A lone tyrosine stands among the leucines, amides and charged side chains of a largely helical site on a phage tail assembly protein from Halomonas. The binder is a nanobody, numbered sequentially along its chain rather than by an antibody scheme. All structures and binding outcomes here are predicted, not measured.

Target sequence: MAEILNLDDLNNVLKQFKFQGSVYDICEISLGDFIALTAEQKTMEAKSKAGGITEAELVESYRRNVMRMIPTITADVLDKMTMRQVKTLLDFINAAALEEQLDEDQAKK

Starting nanobody: DVQLVESGGGLVQPGGSLRLSCAASESIANILTLAWYRQGPGEQRELVAVITSRGRTKYADSVKGRFTISRDNAKNMVYLLMSNLRPEDTAVYYCNRWNFGPWGQGTQVTVSS

Predicted structure:
């Protein structure tokens, strides 16, 4: 009997957060979004070297990164957050990704 | 917005030790990840060490066992204790939130006999 791998059983939710009464899932980044993120990072680094990144460009980069990791959020909901809330959320997302990597590293020992 | 300022760099002999400091302009208690990066001459910037708010750490293989990252939330400081320094550790060292930009001025560490 051939073994069937069910990829849908893999839980890709890292953490959750609440905003304006609703709960949102922070998920592992998809392959497609990872490729887009990597290309964007190269572009942003080139702009930084060539004359700097404007505040607007930096904020838009934060917005895109949030949207990639939180598939259930809409742009109009995200746009209601303050910059302090967005930066706090990004810190939380980065920490969740790092903790997952550290847990995986420990499991390999 | 939190400003992070690096200090403590200098000239040191191979095998020596140095402690870098990173002073925050406001409380770091709510910052969940903090990191040290470095950029050597002609090199790309690389992650050296990261510390979570719970004190978990991860190090680049090249510095594992020689460098220690720590944070003091009461003093709003992040530290990098560097021991058994080698010439290849020569770089500008930067403190930042993990995976955040923009970068500060950094602090120069030079390891030379």
């Amino acid at each position: 009997m051939a073994e069937i791998l069910n990829l849908d059983d893999l839980n890709n939710v890292l953490k959750q957060f609440k905003f304006q009464g609703s709960v949102y899932d922070i998920c592992e980044i998809s392959l497609g979004d990872f490729i887009a993120l990597t290309a964007e990072q190269k572009t942003m680094e080139a702009k930084s070297k060539a004359g700097g990144i404007t505040e607007a460009e930096l904020v838009e980069s934060y917005r895109r990164n949030v949207m990639r990791m939180i598939p259930t959020i809409t742009a109009d909901v995200l746009d209601k957050m303050t910059m302090r809330q967005v930066k706090t959320l990004l810190d939380f997302i980065n920490a969740a990704a790092l903790e997952e990597q550290l847990d995986e590293d420990q499991a390999k020992k | 917005d939190v400003q992070l300022v690096e200090s403590g760099g200098g000239l040191v002999q191979p095998g020596g030790s140095l402690r870098l400091s990173c002073a925050a302009s406001e409380s770091i208690a709510n910052i969940l990840t903090l990191a040290w990066y470095r950029q050597g001459p002609g090199e790309q910037r690389e992650l050296v060490a990261v510390i979570t708010s719970r004190g978990r750490t991860k190090y680049a293989d090249s510095v594992k066992g020689r460098f220690t990252i720590s944070r003091d939330n009461a003093k709003n400081m992040v530290y990098l204790l560097m021991s058994n320094l080698r010439p290849e550790d020569t770089a500008v060292y930067y403190c930042n939130r993990w995976n955040f930009g923009p970068w500060g001025q950094g602090t120069q560490v030079t390891v030379s006999s």

At the start, the binder's CDR1 loop lies against target Asp91, Phe92 and Ala95. CDR2 covers Leu98 and Leu102 and pairs basic side chains with nearby acids, while CDR3 meets Leu90, Asn94 and Leu98.

## Design 1: I31N

With I31N, binding is expected to decrease relative to the starting design. Binder Ile31 only grazes target Asp91, yet the asparagine variant cannot be placed confidently on the target. So faint a contact does not explain the loss.

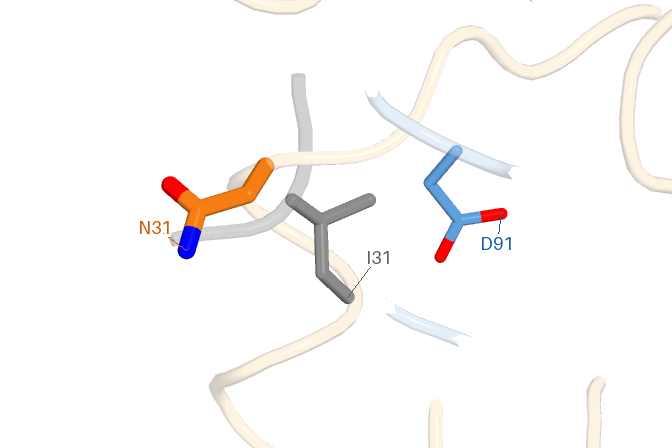
I31N beside target Asp91, with the old side chain gray, the new one orange and target residues blue. Throughout, dashed lines are the polar contacts of just the one model drawn; the description keeps to bonds found in a majority of the models.

## Design 2: V50D

Following V50D, predicted binding is greatly reduced. Binder Val50 rests on target Leu98, and the variant has no reliable docked structure. A carboxylate would be costly to strip of water beside a leucine, which may be the reason.

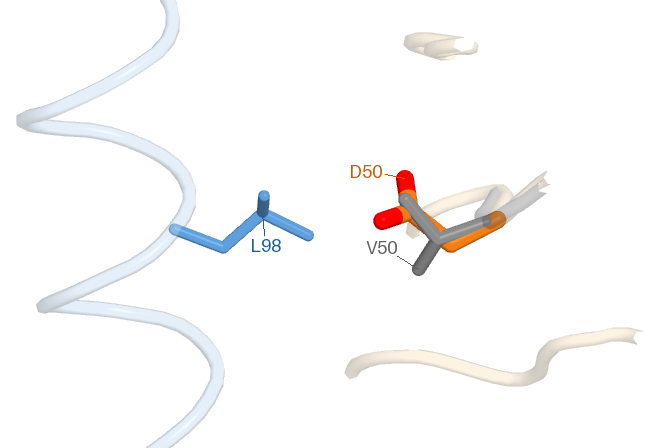
V50D laid onto the earlier design's pose, with target Leu98.

## Design 3: L32N

L32N is predicted to make the binder less potent. Binder Leu32 hydrogen-bonds through its backbone to target Asp91 and lies against Asp91, Phe92 and Ala95. The variant's placement is uncertain, leaving the cause unresolved.

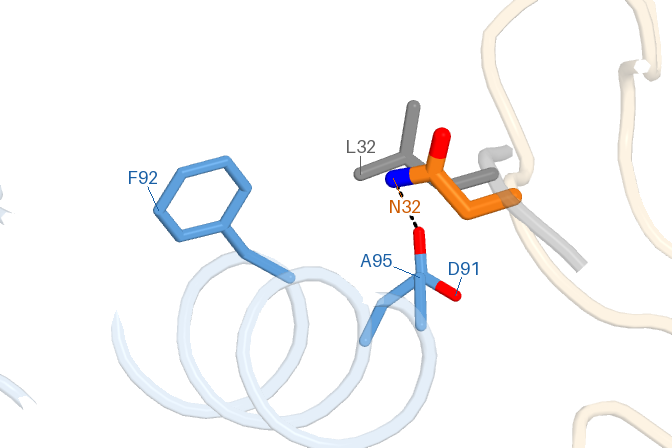
L32N with target Asp91, Phe92 and Ala95.

## Design 4: P102E

P102E greatly improves predicted binding. Binder Pro102 hardly reaches target Leu58, whereas glutamate packs against it and forms a salt bridge with Lys87. Hydrogen bonds also appear from binder Thr33 to target Asp91 and from binder Lys58 to target Gln101. The new charge pair probably helps anchor CDR3. This becomes the best design so far.

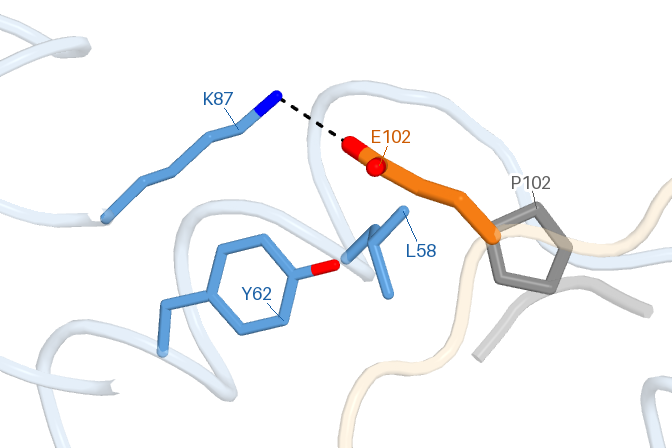
P102E with target Leu58, Tyr62 and Lys87.

## Design 5: F100L and E102P

Between the best design so far and the F100L, E102P variant, the prediction favors the former. Binder Phe100 spans target Tyr62, Lys87, Leu90 and Asp91, while the smaller leucine keeps only Tyr62 and Leu90. Proline also gives up the Lys87 salt bridge, so either substitution could be responsible.

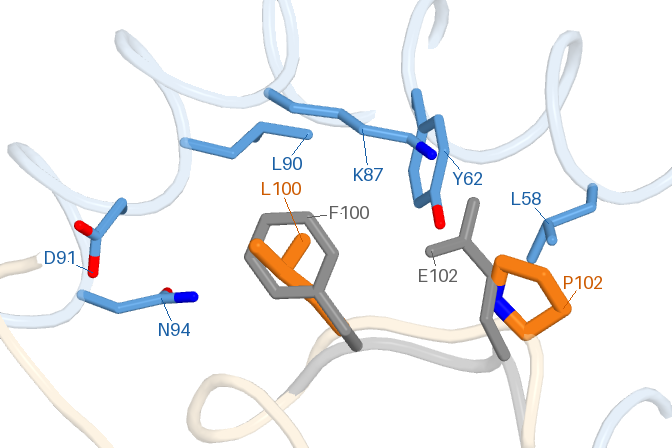
F100L and E102P with target Leu58, Tyr62, Lys87, Leu90 and Asp91.

## Design 6: L32N, W98L and E102P

Together, L32N, W98L and E102P hurt modelled binding. Binder Asn32 adds a hydrogen bond to target Asp91 but leaves Phe92. Leucine in place of binder Trp98 keeps the backbone bond to target Asn94 but loses the packing on Asn94 and Leu98. Salt bridges from binder positions 102 and 26, to target Lys87 and Arg84, also disappear, and the added hydrogen bond apparently cannot compensate.

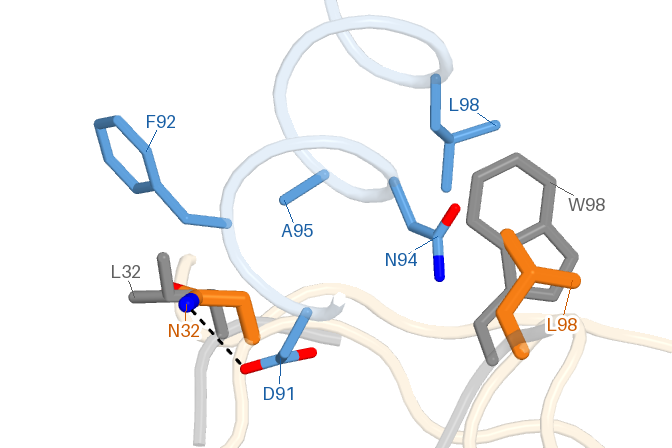
L32N and W98L with target Asp91, Phe92, Asn94 and Leu98.

## Design 7: E26Q and R56T

With E26Q and R56T, binding is expected to fall sharply. Binder Glu26 pairs with target Arg84, while binder Arg56 pairs with target Glu99 and Asp103 and both packs against and hydrogen-bonds to Leu102. Neutral replacements cannot form these salt bridges, which may be why no dependable complex emerges.

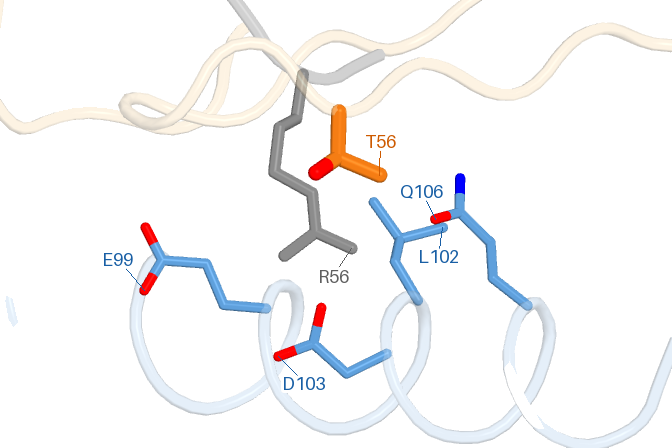
R56T with target Glu99, Leu102 and Asp103.

## Design 8: E26L, L32F and E102D

After E26L, L32F and E102D, predicted binding is much reduced. The variant cannot be positioned with confidence. Leucine removes the charge facing target Arg84, phenylalanine adds bulk near Phe92, and aspartate shortens the reach toward Lys87, but their effects cannot be separated.

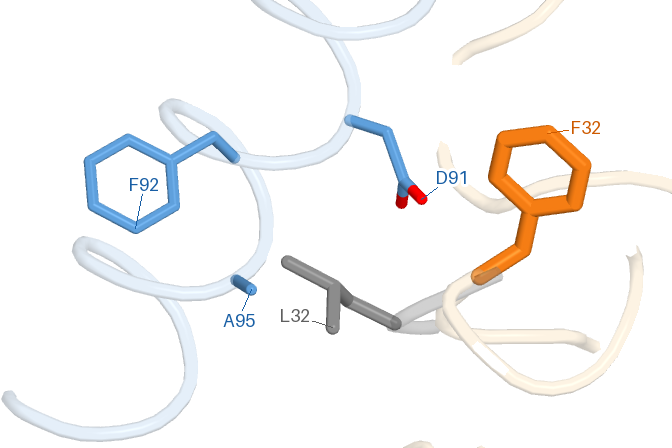
L32F laid onto the earlier design's pose, with target Asp91, Phe92 and Ala95.

## Design 9: W98I and G101Y

W98I with G101Y is predicted to make the binder more potent. Binder Gly101 offers only a backbone hydrogen bond to target Tyr62. Tyrosine keeps it, packs against Gln41, Met44, Leu58, Ser61 and Tyr62, and hydrogen-bonds to Asn65. Binder Ile98 holds target Asn94 but releases Leu98, and binder Asn99 gains hydrogen bonds to target Gln41 and Asn94.

Filling the space beside the glycine plausibly outweighs the contacts lost, although neither substitution is tried alone. Both are carried forward.

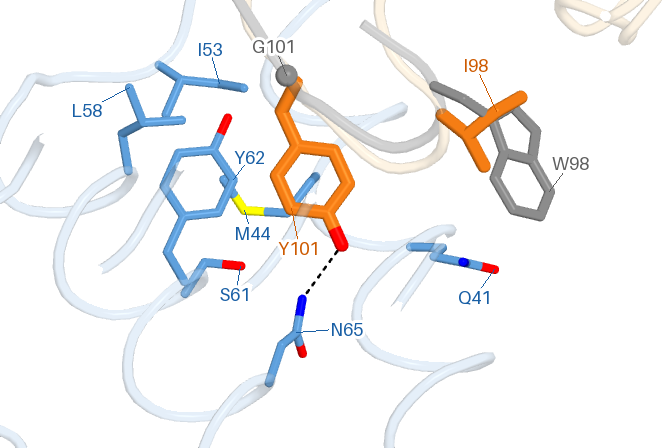
G101Y and W98I with target Gln41, Met44, Leu58, Ser61, Tyr62 and Asn65.

## Design 10: L32R and Y101H

L32R with Y101H leaves predicted binding about unchanged. Binder Arg32 reproduces the leucine's contacts. His101 retains target Gln41, Met44 and Tyr62 but loses Leu58, Ser61 and Asn65. A smaller ring may therefore suffice, unless the substitutions offset each other. The pair is not kept.

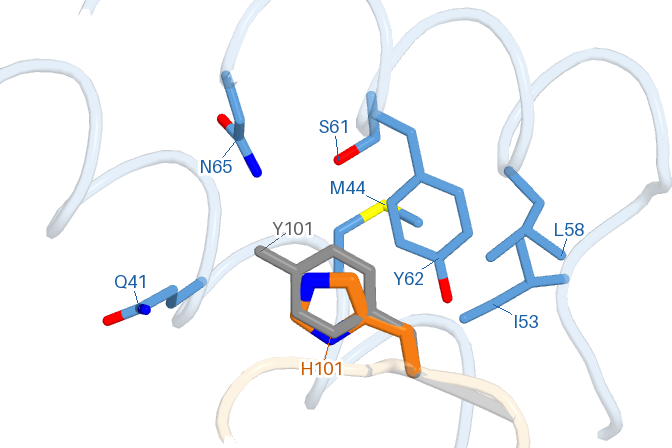
Y101H with target Gln41, Met44, Leu58, Ser61, Tyr62 and Asn65.

## Design 11: L32G

Neither the best design so far nor its L32G variant is clearly the better predicted binder. Glycine keeps only the backbone bond to target Asp91, while binder Thr52 gains contact with target Glu99 and binder Phe100 with Asp91. The leucine's packing thus seems dispensable, though Leu32 stays.

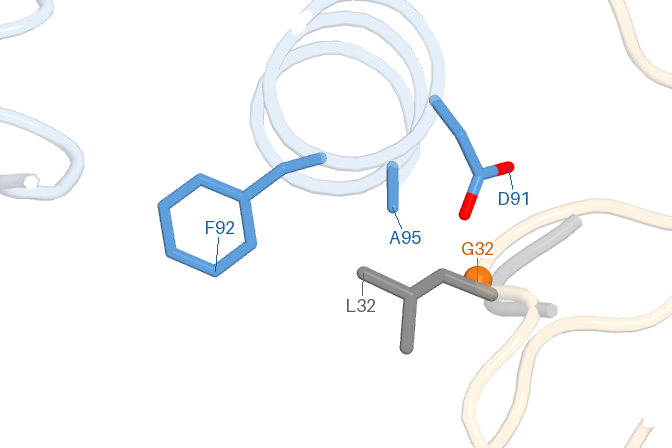
L32G with target Asp91, Phe92 and Ala95.

## Design 12: L32N, R56A and Y101I

The combination of L32N, R56A and Y101I badly hurts modelled binding. Binder Asn32 again trades target Phe92 for a hydrogen bond to Asp91. Ala56 loses the salt bridges to target Glu99 and Asp103 and scarcely meets Leu102, and binder Lys58 parts from target Asp105. Binder Ile101 keeps target Met44, Leu58 and Tyr62 but not Gln41, Ser61 or Asn65. The lost charge pairs are a likely contributor, though not an isolated one.

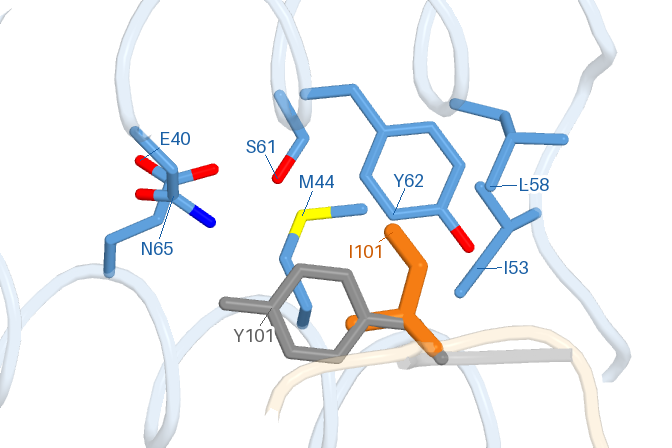
Y101I with target Met44, Leu58, Ser61, Tyr62 and Asn65.

## Design 13: L32R, R97L and E102P

With L32R, R97L and E102P, a steep drop in binding is expected. No trustworthy pose results. Binder Arg97 sits near the like charge of target Lys87, so removing it might seem helpful. However, proline also removes binder Glu102's salt bridge to Lys87 and its hydrogen bond to Tyr62, which could mask any benefit.

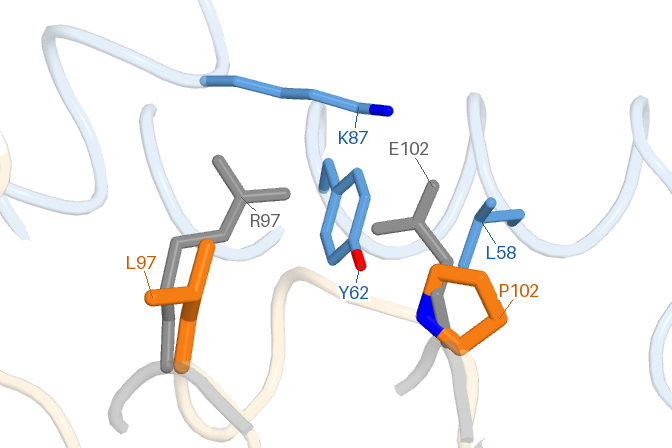
E102P and R97L laid onto the earlier design's pose, with target Leu58, Tyr62 and Lys87.

## Design 14: L32V

Following L32V, predicted binding is reduced. Valine keeps target Asp91 and Ala95 but misses Phe92. Since glycine is tolerated here, lost packing alone is a poor explanation. The branched side chain may instead shift the binder, as binder Arg56 loses its salt bridge to target Glu99 and binder Tyr101 its packing on target Tyr62.

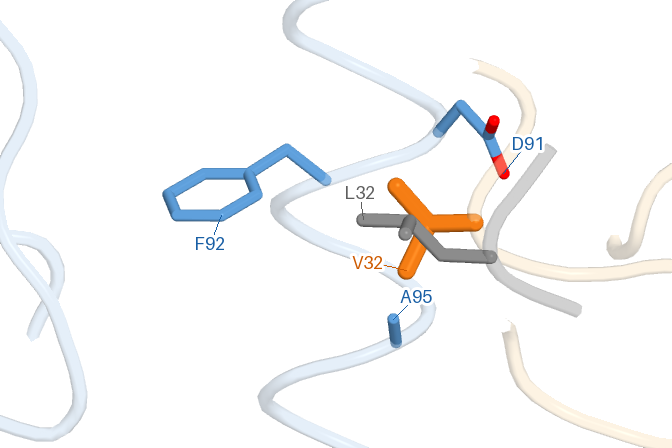
L32V with target Asp91, Phe92 and Ala95.

## Design 15: V50D, R97K and Y101F

V50D, R97K and Y101F are predicted to leave the binder far less potent. The complex is too uncertain to read. Lysine preserves the charge near target Lys87, and phenylalanine lacks the hydroxyl that could bond to Asn65. V50D, which alone gives a large predicted loss, is the leading suspect.

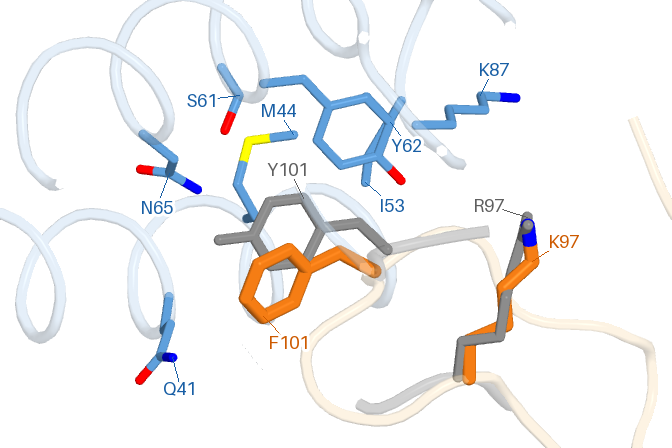
Y101F and R97K laid onto the earlier design's pose, with target Met44, Tyr62, Asn65 and Lys87.

## Design 16: T57I, K58E and F100I

T57I, K58E and F100I together greatly weaken predicted binding. Neither binder Ile57 nor Glu58 holds a stable contact, whereas Lys58 lies on target Leu102 and pairs with Asp105. Binder Arg56 loses its salt bridges too, and Ile100 no longer reaches target Leu90. Placing an acid opposite an acidic stretch probably contributes.

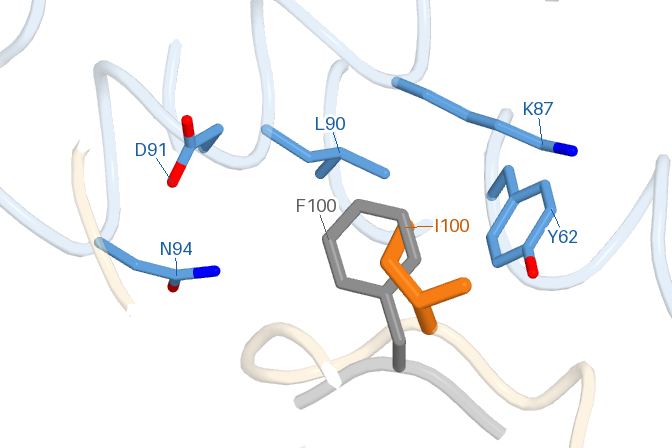
F100I with target Tyr62, Lys87 and Leu90.

## Design 17: T33V, T52I and G55R

Of the best design so far and the T33V, T52I, G55R variant, the variant is the better predicted binder. Binder Val33 gives up threonine's side-chain hydrogen bond to target Asp91, keeps the backbone bond, and extends its packing from Ala95 to Asn94 and Leu98. Ile52 spreads from target Leu98 onto Ala95 and Glu99. Arg55, like the glycine, makes no lasting contact.

The broader nonpolar cover seems to outweigh the loss of the salt bridges to target Glu99 and of binder Val50's contact with Leu98. All three substitutions are carried forward.

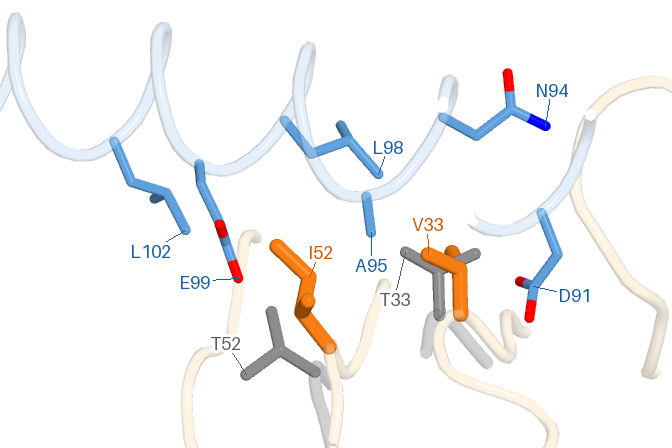
T33V and T52I with target Asp91, Asn94, Ala95, Leu98 and Glu99.

## Design 18: V33L and N99F

V33L with N99F hurts modelled binding severely. Binder Leu33, although larger, loses target Leu98. Phe99 exchanges a hydrogen bond to target Gln41 for packing on Leu37 and Gln41, and binder Ile98 stops packing on target Asn94. Extra bulk may disturb a close fit, with either substitution responsible.

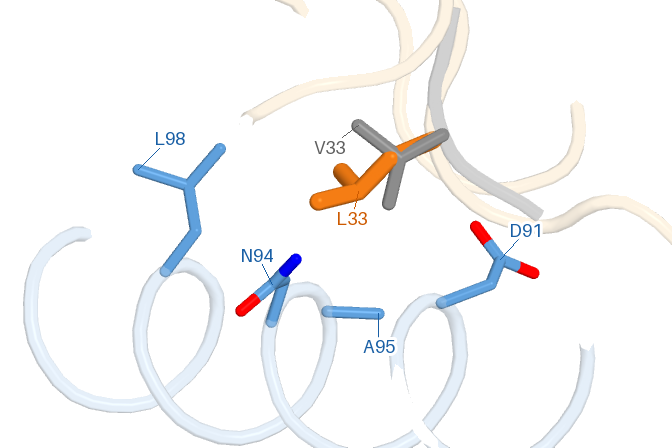
V33L with target Asp91, Asn94, Ala95 and Leu98.

## What the target asks of a binder

The best design overall is design 17, which carries T33V, T52I, G55R, W98I, G101Y and P102E. Its interface is confidently modelled, and it is predicted to bind far better than the start.

Final nanobody: DVQLVESGGGLVQPGGSLRLSCAASESIANILVLAWYRQGPGEQRELVAVIISRRRTKYADSVKGRFTISRDNAKNMVYLLMSNLRPEDTAVYYCNRINFYEWGQGTQVTVSS

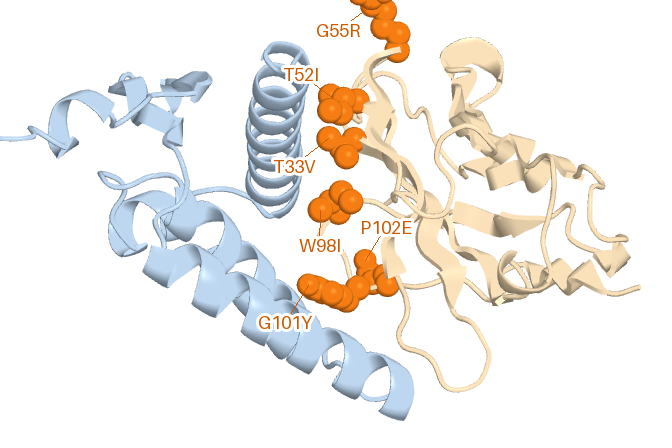
The final complex, with the target pale blue, the binder pale orange and side chains that differ from the start as orange spheres.

The predictions favor nonpolar cover over target Ala95 and Leu98, supplied by binder Val33 and Ile52, with backbone hydrogen bonds to target Asp91 and Asn94. They favor basic residues at binder positions 56 and 58, beside target Leu102 and its acidic neighbors.

In CDR3 they favor asparagine at 99 facing target Gln41, phenylalanine at 100 against Tyr62 and Leu90, and a ring at 101 against Met44. Glutamate at 102 gives the clearest gain from a single substitution, although in the final model it rests on target Leu58 near the like charge of Glu55, without its earlier Lys87 salt bridge.

The predictions disfavor aspartate at binder position 50, asparagine at 31, and asparagine or valine at 32. On the weaker evidence of combined substitutions, they also argue against removing the positive charge at 56 or 58, shrinking 100, and enlarging 33 and 99 together.